# Mutating an antibody Fv against phosphocarrier protein HPr

Target, HPr from Bacillota: MKQFSVAVNKIEDGILHVRSAGLIMKEASQFASDVKVTKDEKTVNGKDILEWMGLKLAVGDVITVNIEGPDEEAAADSFEVFLNRQFS

Starting Fv, numbered sequentially along each chain: VH: EVQLVQSGAEVKKPGESLKISCKGSGYSFTSHYIGWVRQMPGKGLEWMGIIYPGDSDTRYSPSFQGQVTISADKSISTAYLQWSSLKASDTAMYYCARFESRRGASSNFAYWGQGTLVTVSS VL: QSVLTQPPSVSGAPGQRVTISCTGSSSNIGAGVPVHWYQQLPGTAPKLLIYGNNNRPSGVPDRFSGSKSGTSASLAITGLQSEDEADYYCQSSDISSAVLVFGGGTKLTVL

This is the structural model for those sequences.
Amino acid sequence: MKQFSVAVNKIEDGILHVRSAGLIMKEASQFASDVKVTKDEKTVNGKDILEWMGLKLAVGDVITVNIEGPDEEAAADSFEVFLNRQFS
Amino acid sequence: EVQLVQSGAEVKKPGESLKISCKGSGYSFTSHYIGWVRQMPGKGLEWMGIIYPGDSDTRYSPSFQGQVTISADKSISTAYLQWSSLKASDTAMYYCARFESRRGASSNFAYWGQGTLVTVSS
Amino acid sequence: QSVLTQPPSVSGAPGQRVTISCTGSSSNIGAGVPVHWYQQLPGTAPKLLIYGNNNRPSGVPDRFSGSKSGTSASLAITGLQSEDEADYYCQSSDISSAVLVFGGGTKLTVL
Repeated sequence: MKQFSVAVNKIEDGILHVRSAGLIMKEASQFASDVKVTKDEKTVNGKDILEWMGLKLAVGDVITVNIEGPDEEAAADSFEVFLNRQFS
Repeated sequence: EVQLVQSGAEVKKPGESLKISCKGSGYSFTSHYIGWVRQMPGKGLEWMGIIYPGDSDTRYSPSFQGQVTISADKSISTAYLQWSSLKASDTAMYYCARFESRRGASSNFAYWGQGTLVTVSS
Repeated sequence: QSVLTQPPSVSGAPGQRVTISCTGSSSNIGAGVPVHWYQQLPGTAPKLLIYGNNNRPSGVPDRFSGSKSGTSASLAITGLQSEDEADYYCQSSDISSAVLVFGGGTKLTVL
């Protein structure tokens, strides 16, 4: 299992838009590993657009990402870069 | 082990209110999305909406936004589907179903209730 | 009507192979969103048959298989049996509108 955290420093229009959630879900769906995303006490499936939107991410939030599976190391490295680009 | 048990069949008249229920057991009720699916007589499955009981995050299909209310009571592990004023066109089978979020595939309904038949006629 | 298009019906004889198509668009299947399949036997609730394009839940026979290419998905049933007579639904998500979408359903008749 690989774990990293991402701070939400920037979100277009102040709220995670459906288009941005779709891009994130599409990126996560390329990994064979399971992707779990936690904000506060809520853990969601990182490969599900509705669950991403249900986190209601806003500037100032911090999320913890857990990746577990056959490609977990490469997926974690790639996804951390991707998410930091999305939220910076 | 995971079970979704729905309330019994309903026979109603147009204009009456109705609240049907879906009780979840065998899992952490507050930690999974649960949804409602309509099936009109002789027709296909239609997604109505979902709720996350842990924080009441509720999302509706555009076709059902404003037409029904989805809610949950986490103290009794129960989700609800509610109409304030039934129409004859609400006659259908209604299923609750829960997401499987542990396997790497999104938004699949791994667990289904038995269905609640709602008949609305004058 | 349905965002995901399925043939209304298909038929086959016992022992034959049939396929059921599910055609979407660039905002759902074409965007890489997984496709799931459900079997609904007469008078019963739907049951998850295939998830994540090509995975079978425990208890689903290996004569059921799924595949996805481009904007379309397919359910294949080999060694067709009379108990396979049911309605079959594909399901995905549309990322342009953030909704779940079911296909219109396909009635399989075993002759």

All structures and binding effects were predicted by computation; none was measured.

## Round 1

Light-chain S93P + I95T, in CDR-L3, was predicted to leave binding about unchanged. Proline gained packing against target M25, while the smaller threonine only grazed target G22 and I49, where isoleucine had rested. Gain and loss may have cancelled, and the starting design remained the baseline.

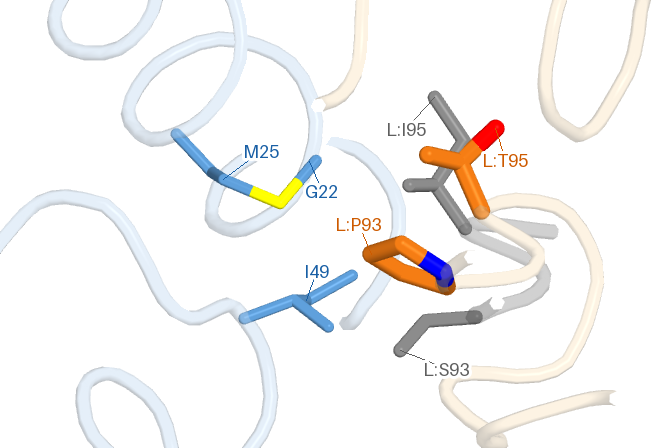
Light-chain S93P + I95T near target G22, M25 and I49, with old side chains gray, new ones orange and target residues blue. Only one of the repeated predictions is pictured each time, with dashes for its possible hydrogen bonds; a bond that most other predictions lack is treated as absent in the text.

## Round 2

Heavy-chain Y52E + F99R was predicted to diminish binding and was dropped. Glutamate replaced aromatic packing on target K42 with a salt bridge, while arginine kept packing on target E51 and paired with both D48 and E51. However, heavy-chain Y33 and R59 lost hydrogen bonds. The new charge pairs perhaps could not repay those losses and the cost of shedding water.

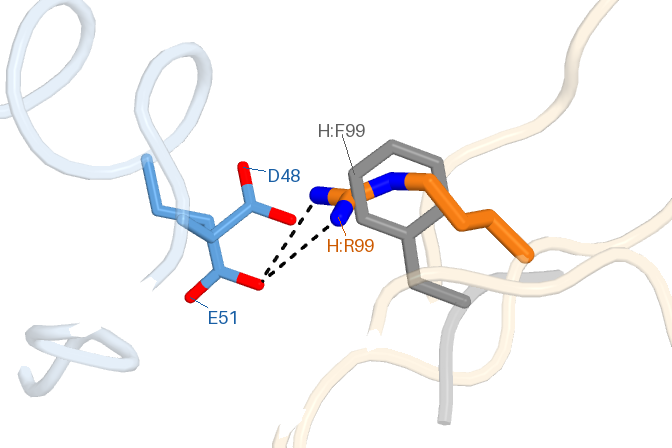
Heavy-chain F99R beside target D48 and E51.

## Round 3

Light-chain L100F sharply diminished predicted binding, so the baseline stood. Leucine had nestled against L50 on a target helix, whereas the mutant could not be placed reliably. Although also hydrophobic, the rigid ring was possibly too bulky there.

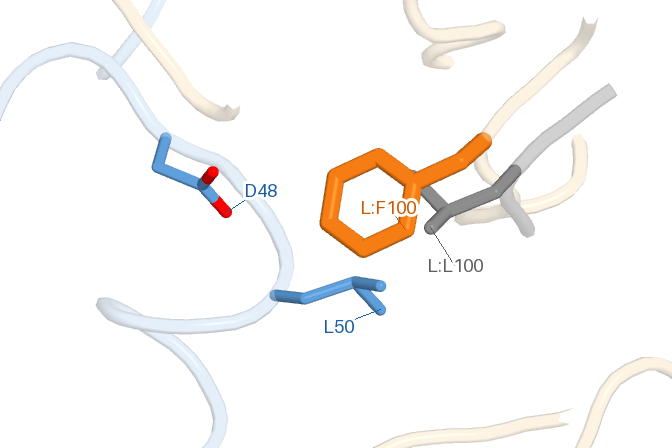
Light-chain L100F beside target D48 and L50.

## Round 4

Heavy-chain R102L, in CDR-H3, was predicted to boost binding greatly and became the baseline. Arginine had only brushed target D34 and K36, and leucine merely brushed D34. The gains lay nearby: heavy-chain S101 and S107 formed hydrogen bonds to target N45, and S101 also packed against it. Removing the long, charged side chain may have let the loop settle against this target strand.

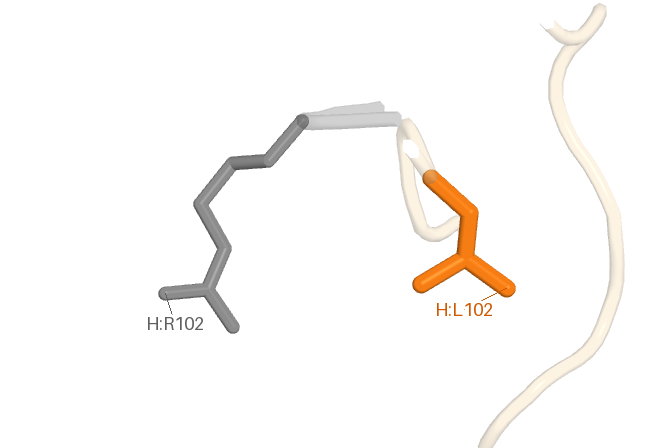
Heavy-chain R102L, with the old binder laid onto the new pose and no target residue close enough to draw.

## Round 5

Heavy-chain Y33R + S101L + S107N greatly diminished predicted binding and was discarded. Tyrosine had hydrogen-bonded to target K42 and packed against K42 and E51, while both serines had bonded to target N45. No dependable complex emerged, and the damage could not be assigned to one mutation.

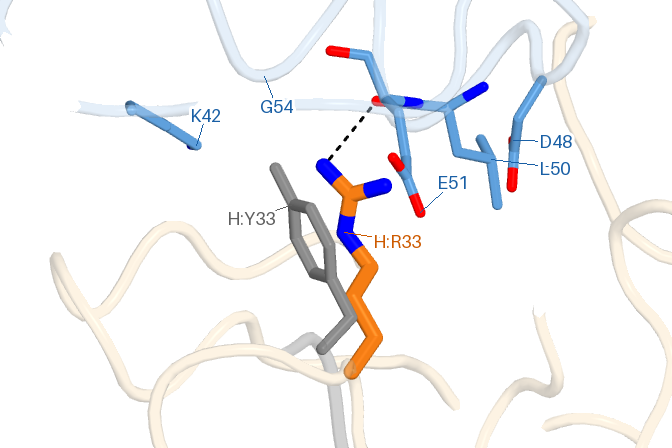
Heavy-chain Y33R among target K42, D48, L50, E51 and G54.

## Round 6

With light-chain A31G + L100K, predicted binding held roughly steady, leaving the baseline in place. Glycine, like alanine, scarcely reached target K26. Lysine preserved the packing on target L50, presumably through its flexible hydrocarbon stem, and added a salt bridge to D48. Loss of the hydrogen bond between heavy-chain S101 and target N45 may have offset that gain.

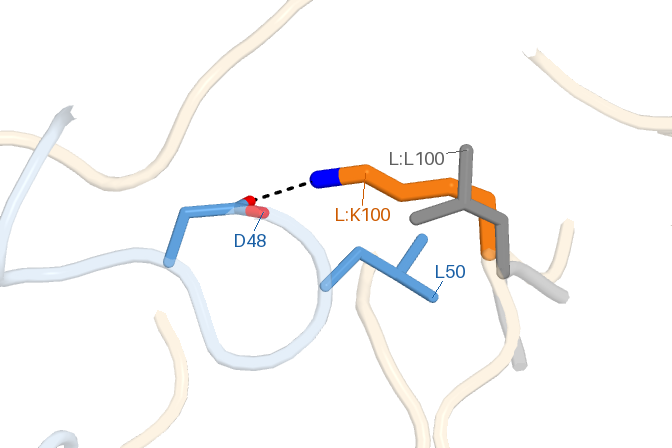
Light-chain L100K next to target D48 and L50.

## Round 7

Heavy-chain S101M was predicted to diminish binding and was not kept. Methionine packed against target K36 and N45 but lacked serine's hydrogen bond to N45. Heavy-chain A105 and S107 also lost their bonds to that residue. In this baseline, extra packing apparently could not replace the polar network.

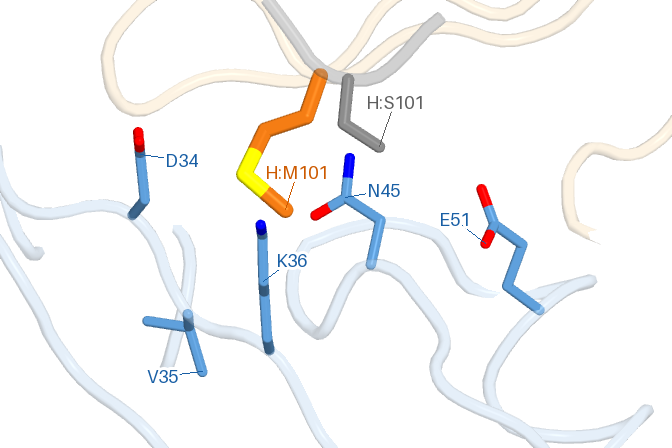
Heavy-chain S101M with target D34, V35, K36, N45 and E51.

## Round 8

Pairing heavy-chain S106T + light-chain L100K diminished predicted binding, and neither was retained. Lysine again contacted target D48 and L50, while threonine lost serine's faint contacts with target K47 and D48. Heavy-chain S101 also let go of target N45. Since lysine had been tolerated in round 6, the branched threonine was the likelier cause, though it was not tested alone.

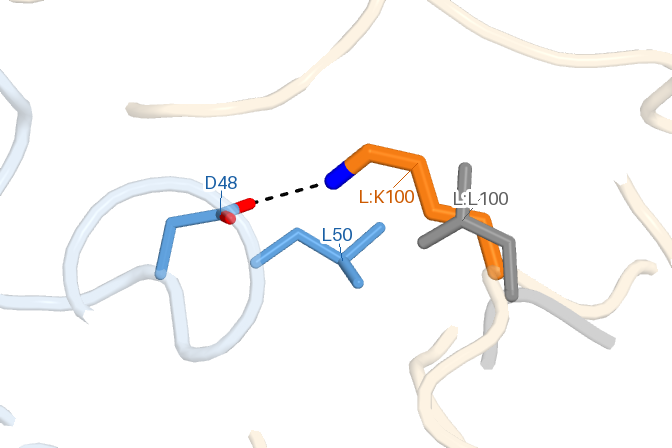
Light-chain L100K alongside target D48 and L50.

## Round 9

Heavy-chain D57E + R59Y, in CDR-H2, was predicted to diminish binding severely and was rejected. Aspartate had formed a salt bridge with target K56, and arginine had packed against target M53 and hydrogen-bonded to its backbone. The mutant's position on HPr was too uncertain for new contacts to explain the result.

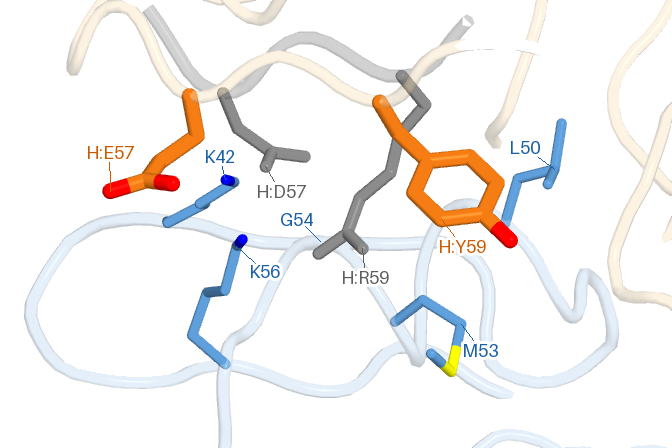
Heavy-chain D57E + R59Y near target K42, M53 and K56.

## Round 10

Heavy-chain D55W + light-chain L100M strongly diminished predicted binding, and the baseline held. Methionine maintained leucine's packing on target L50. Tryptophan spread across target K39, K42 and L55 but gave up aspartate's salt bridge to K42, while heavy-chain S101 and A105 lost bonds to target N45. Broader packing seemed a poor exchange for these polar contacts.

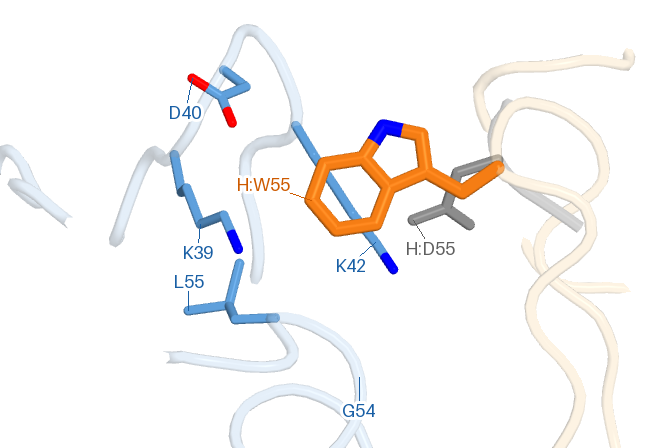
Heavy-chain D55W near target K39, K42 and L55.

## Round 11

Heavy-chain S107R was predicted to diminish binding greatly, so serine stayed. Its small side chain had hydrogen-bonded to target N45 and E51 while lying against D48. Arginine yielded no trustworthy binding arrangement, probably because this polar niche was too tight for it, despite the attractive charges.

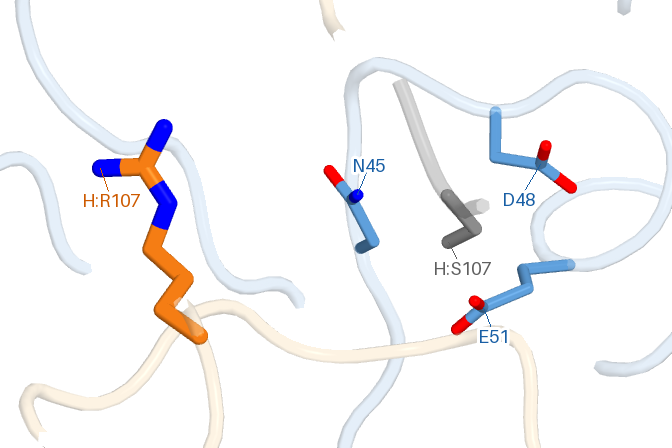
Heavy-chain S107R laid onto the earlier design's pose, with target N45, D48 and E51.

## Round 12

Heavy-chain D57H + S107E steeply diminished predicted binding and was set aside. The complex could not be modelled with confidence. Histidine removed the negative partner of target K56, and glutamate put an acid where serine had contacted target D48 and E51. Either lost attraction or new repulsion could have been responsible.

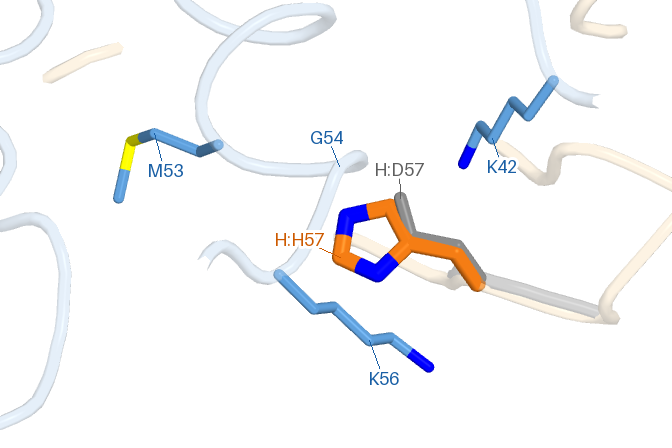
Heavy-chain D57H among target K42, M53, G54 and K56.

## Round 13

The heavy-chain pair F99W + G104E was predicted to diminish binding and went no further. Tryptophan exchanged phenylalanine's packing on target E51 for a hydrogen bond. Glutamate kept glycine's backbone bond to target D34 but brought a like charge close to it. That repulsion may have contributed, along with lost bonds from heavy-chain S101 and A105 to target N45.

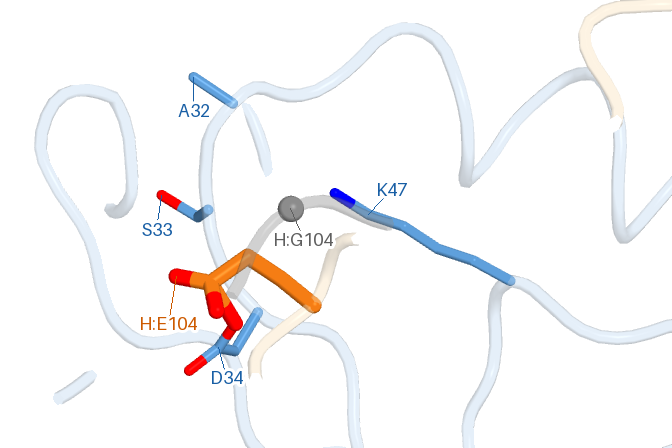
Heavy-chain G104E near target A32, S33, D34 and K47.

## Round 14

Heavy-chain F99Q + light-chain P34Q + light-chain S96N was predicted to boost binding, and all three entered the baseline. Heavy-chain Q99 only skimmed target D48 and E51, giving up the ring's packing. Light-chain Q34 newly grazed target K47, and light-chain N96 remained marginal at target V18. Heavy-chain S106 gained packing on target K47, while light-chain A98 lost it on target I49. These contacts did not clearly explain the gain or single out a mutation.

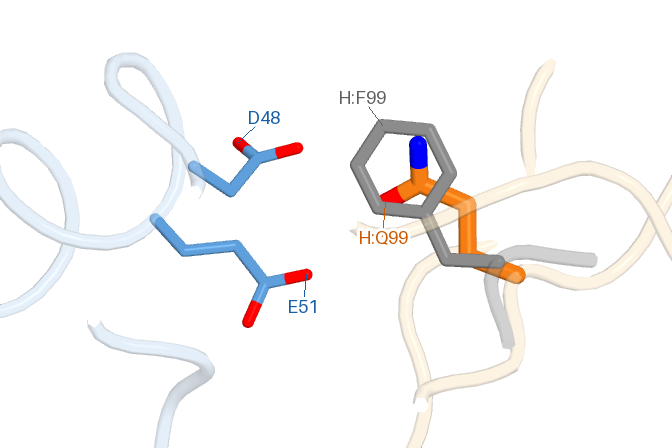
Heavy-chain F99Q beside target D48 and E51.

## Round 15

Heavy-chain D55W + D57E + S107N greatly diminished predicted binding and was not adopted. Tryptophan again traded the salt bridge to target K42 for wider packing, and the bridge from heavy-chain position 57 moved from target K56 to K42. Asparagine bonded to target D48 instead of N45 and E51. Heavy-chain W47 and I50 also lost their packing on target L50, suggesting that the disturbance reached the hydrophobic center.

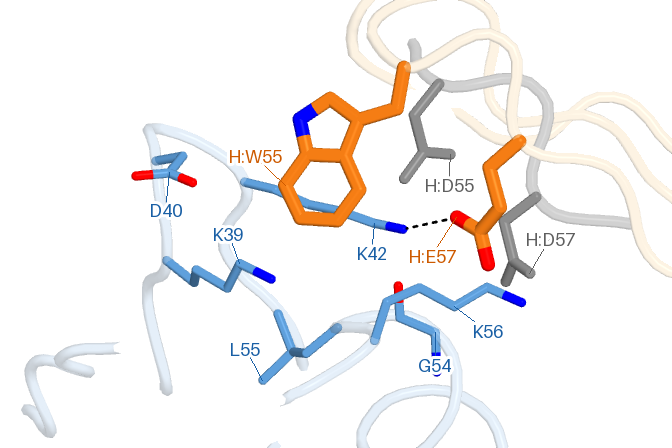
Heavy-chain D55W + D57E near target K39, K42, L55 and K56.

## Round 16

Heavy-chain S101M + light-chain A31G was predicted to boost binding and became the baseline. Methionine surrendered serine's hydrogen bond but lay across target D34, V35, K36 and N45, more broadly than in round 7. Glycine still only grazed target K26, and heavy-chain Y33 and R59 gained packing on target L50. Because S101M alone had diminished predicted binding, the reversal presumably depended on A31G, the round 14 mutations, or both.

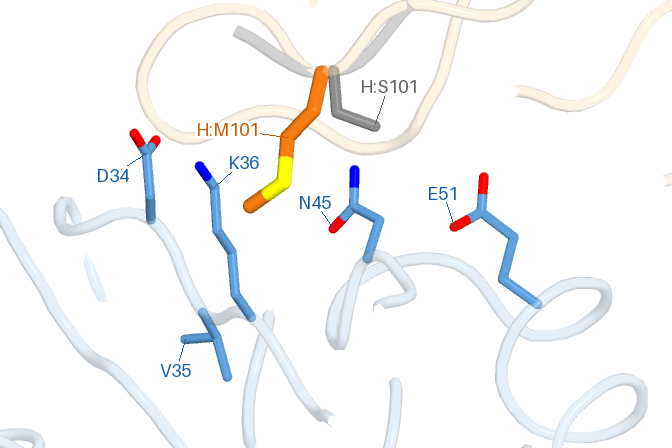
Heavy-chain S101M among target D34, V35, K36, N45 and E51.

## The final design

The best design carried heavy-chain F99Q + S101M + R102L and light-chain A31G + P34Q + S96N. Together these were predicted to boost binding greatly over the start, with a confidently modelled interface.

Final sequence: VH: EVQLVQSGAEVKKPGESLKISCKGSGYSFTSHYIGWVRQMPGKGLEWMGIIYPGDSDTRYSPSFQGQVTISADKSISTAYLQWSSLKASDTAMYYCARQEMLRGASSNFAYWGQGTLVTVSS VL: QSVLTQPPSVSGAPGQRVTISCTGSSSNIGGGVQVHWYQQLPGTAPKLLIYGNNNRPSGVPDRFSGSKSGTSASLAITGLQSEDEADYYCQSSDINSAVLVFGGGTKLTVL

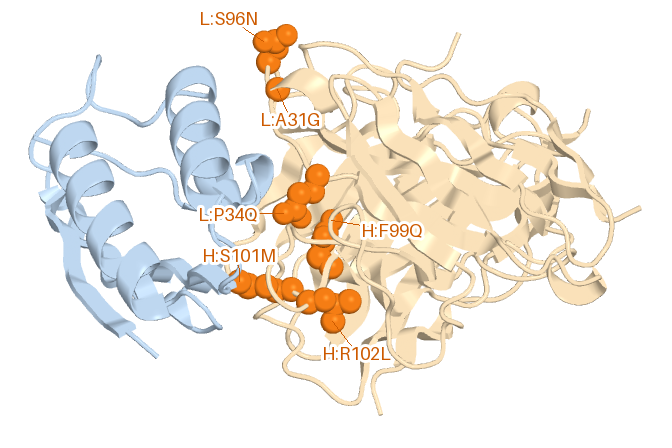
The final complex, with HPr pale blue, the Fv pale orange and side chains that differ from the start as orange spheres.

## What HPr wanted from a binder

The predictions favored a CDR-H3 that fitted closely around target D34, N45, K47, D48 and E51, using the small heavy-chain residues G104, A105, S106 and S107. Leucine at heavy-chain 102 gave the only gain traceable to one mutation, apparently indirectly. Glutamine was accommodated at heavy-chain 99, whereas methionine at 101 depended on its background.

They also favored keeping heavy-chain D55 and D57 opposite target K42 and K56, with aromatic heavy-chain Y33 and Y52 against K42. Target L50 was covered by nonpolar surface from heavy-chain Y33, W47, I50 and R59 and light-chain L100.

The clearest changes to avoid were arginine at heavy-chain 107 and phenylalanine at light-chain 100. Combinations that replaced the CDR-H2 aspartates or placed glutamate beside target acids were also disfavored. Added salt bridges or packing did not reliably boost predicted binding, particularly when several existing hydrogen bonds were lost.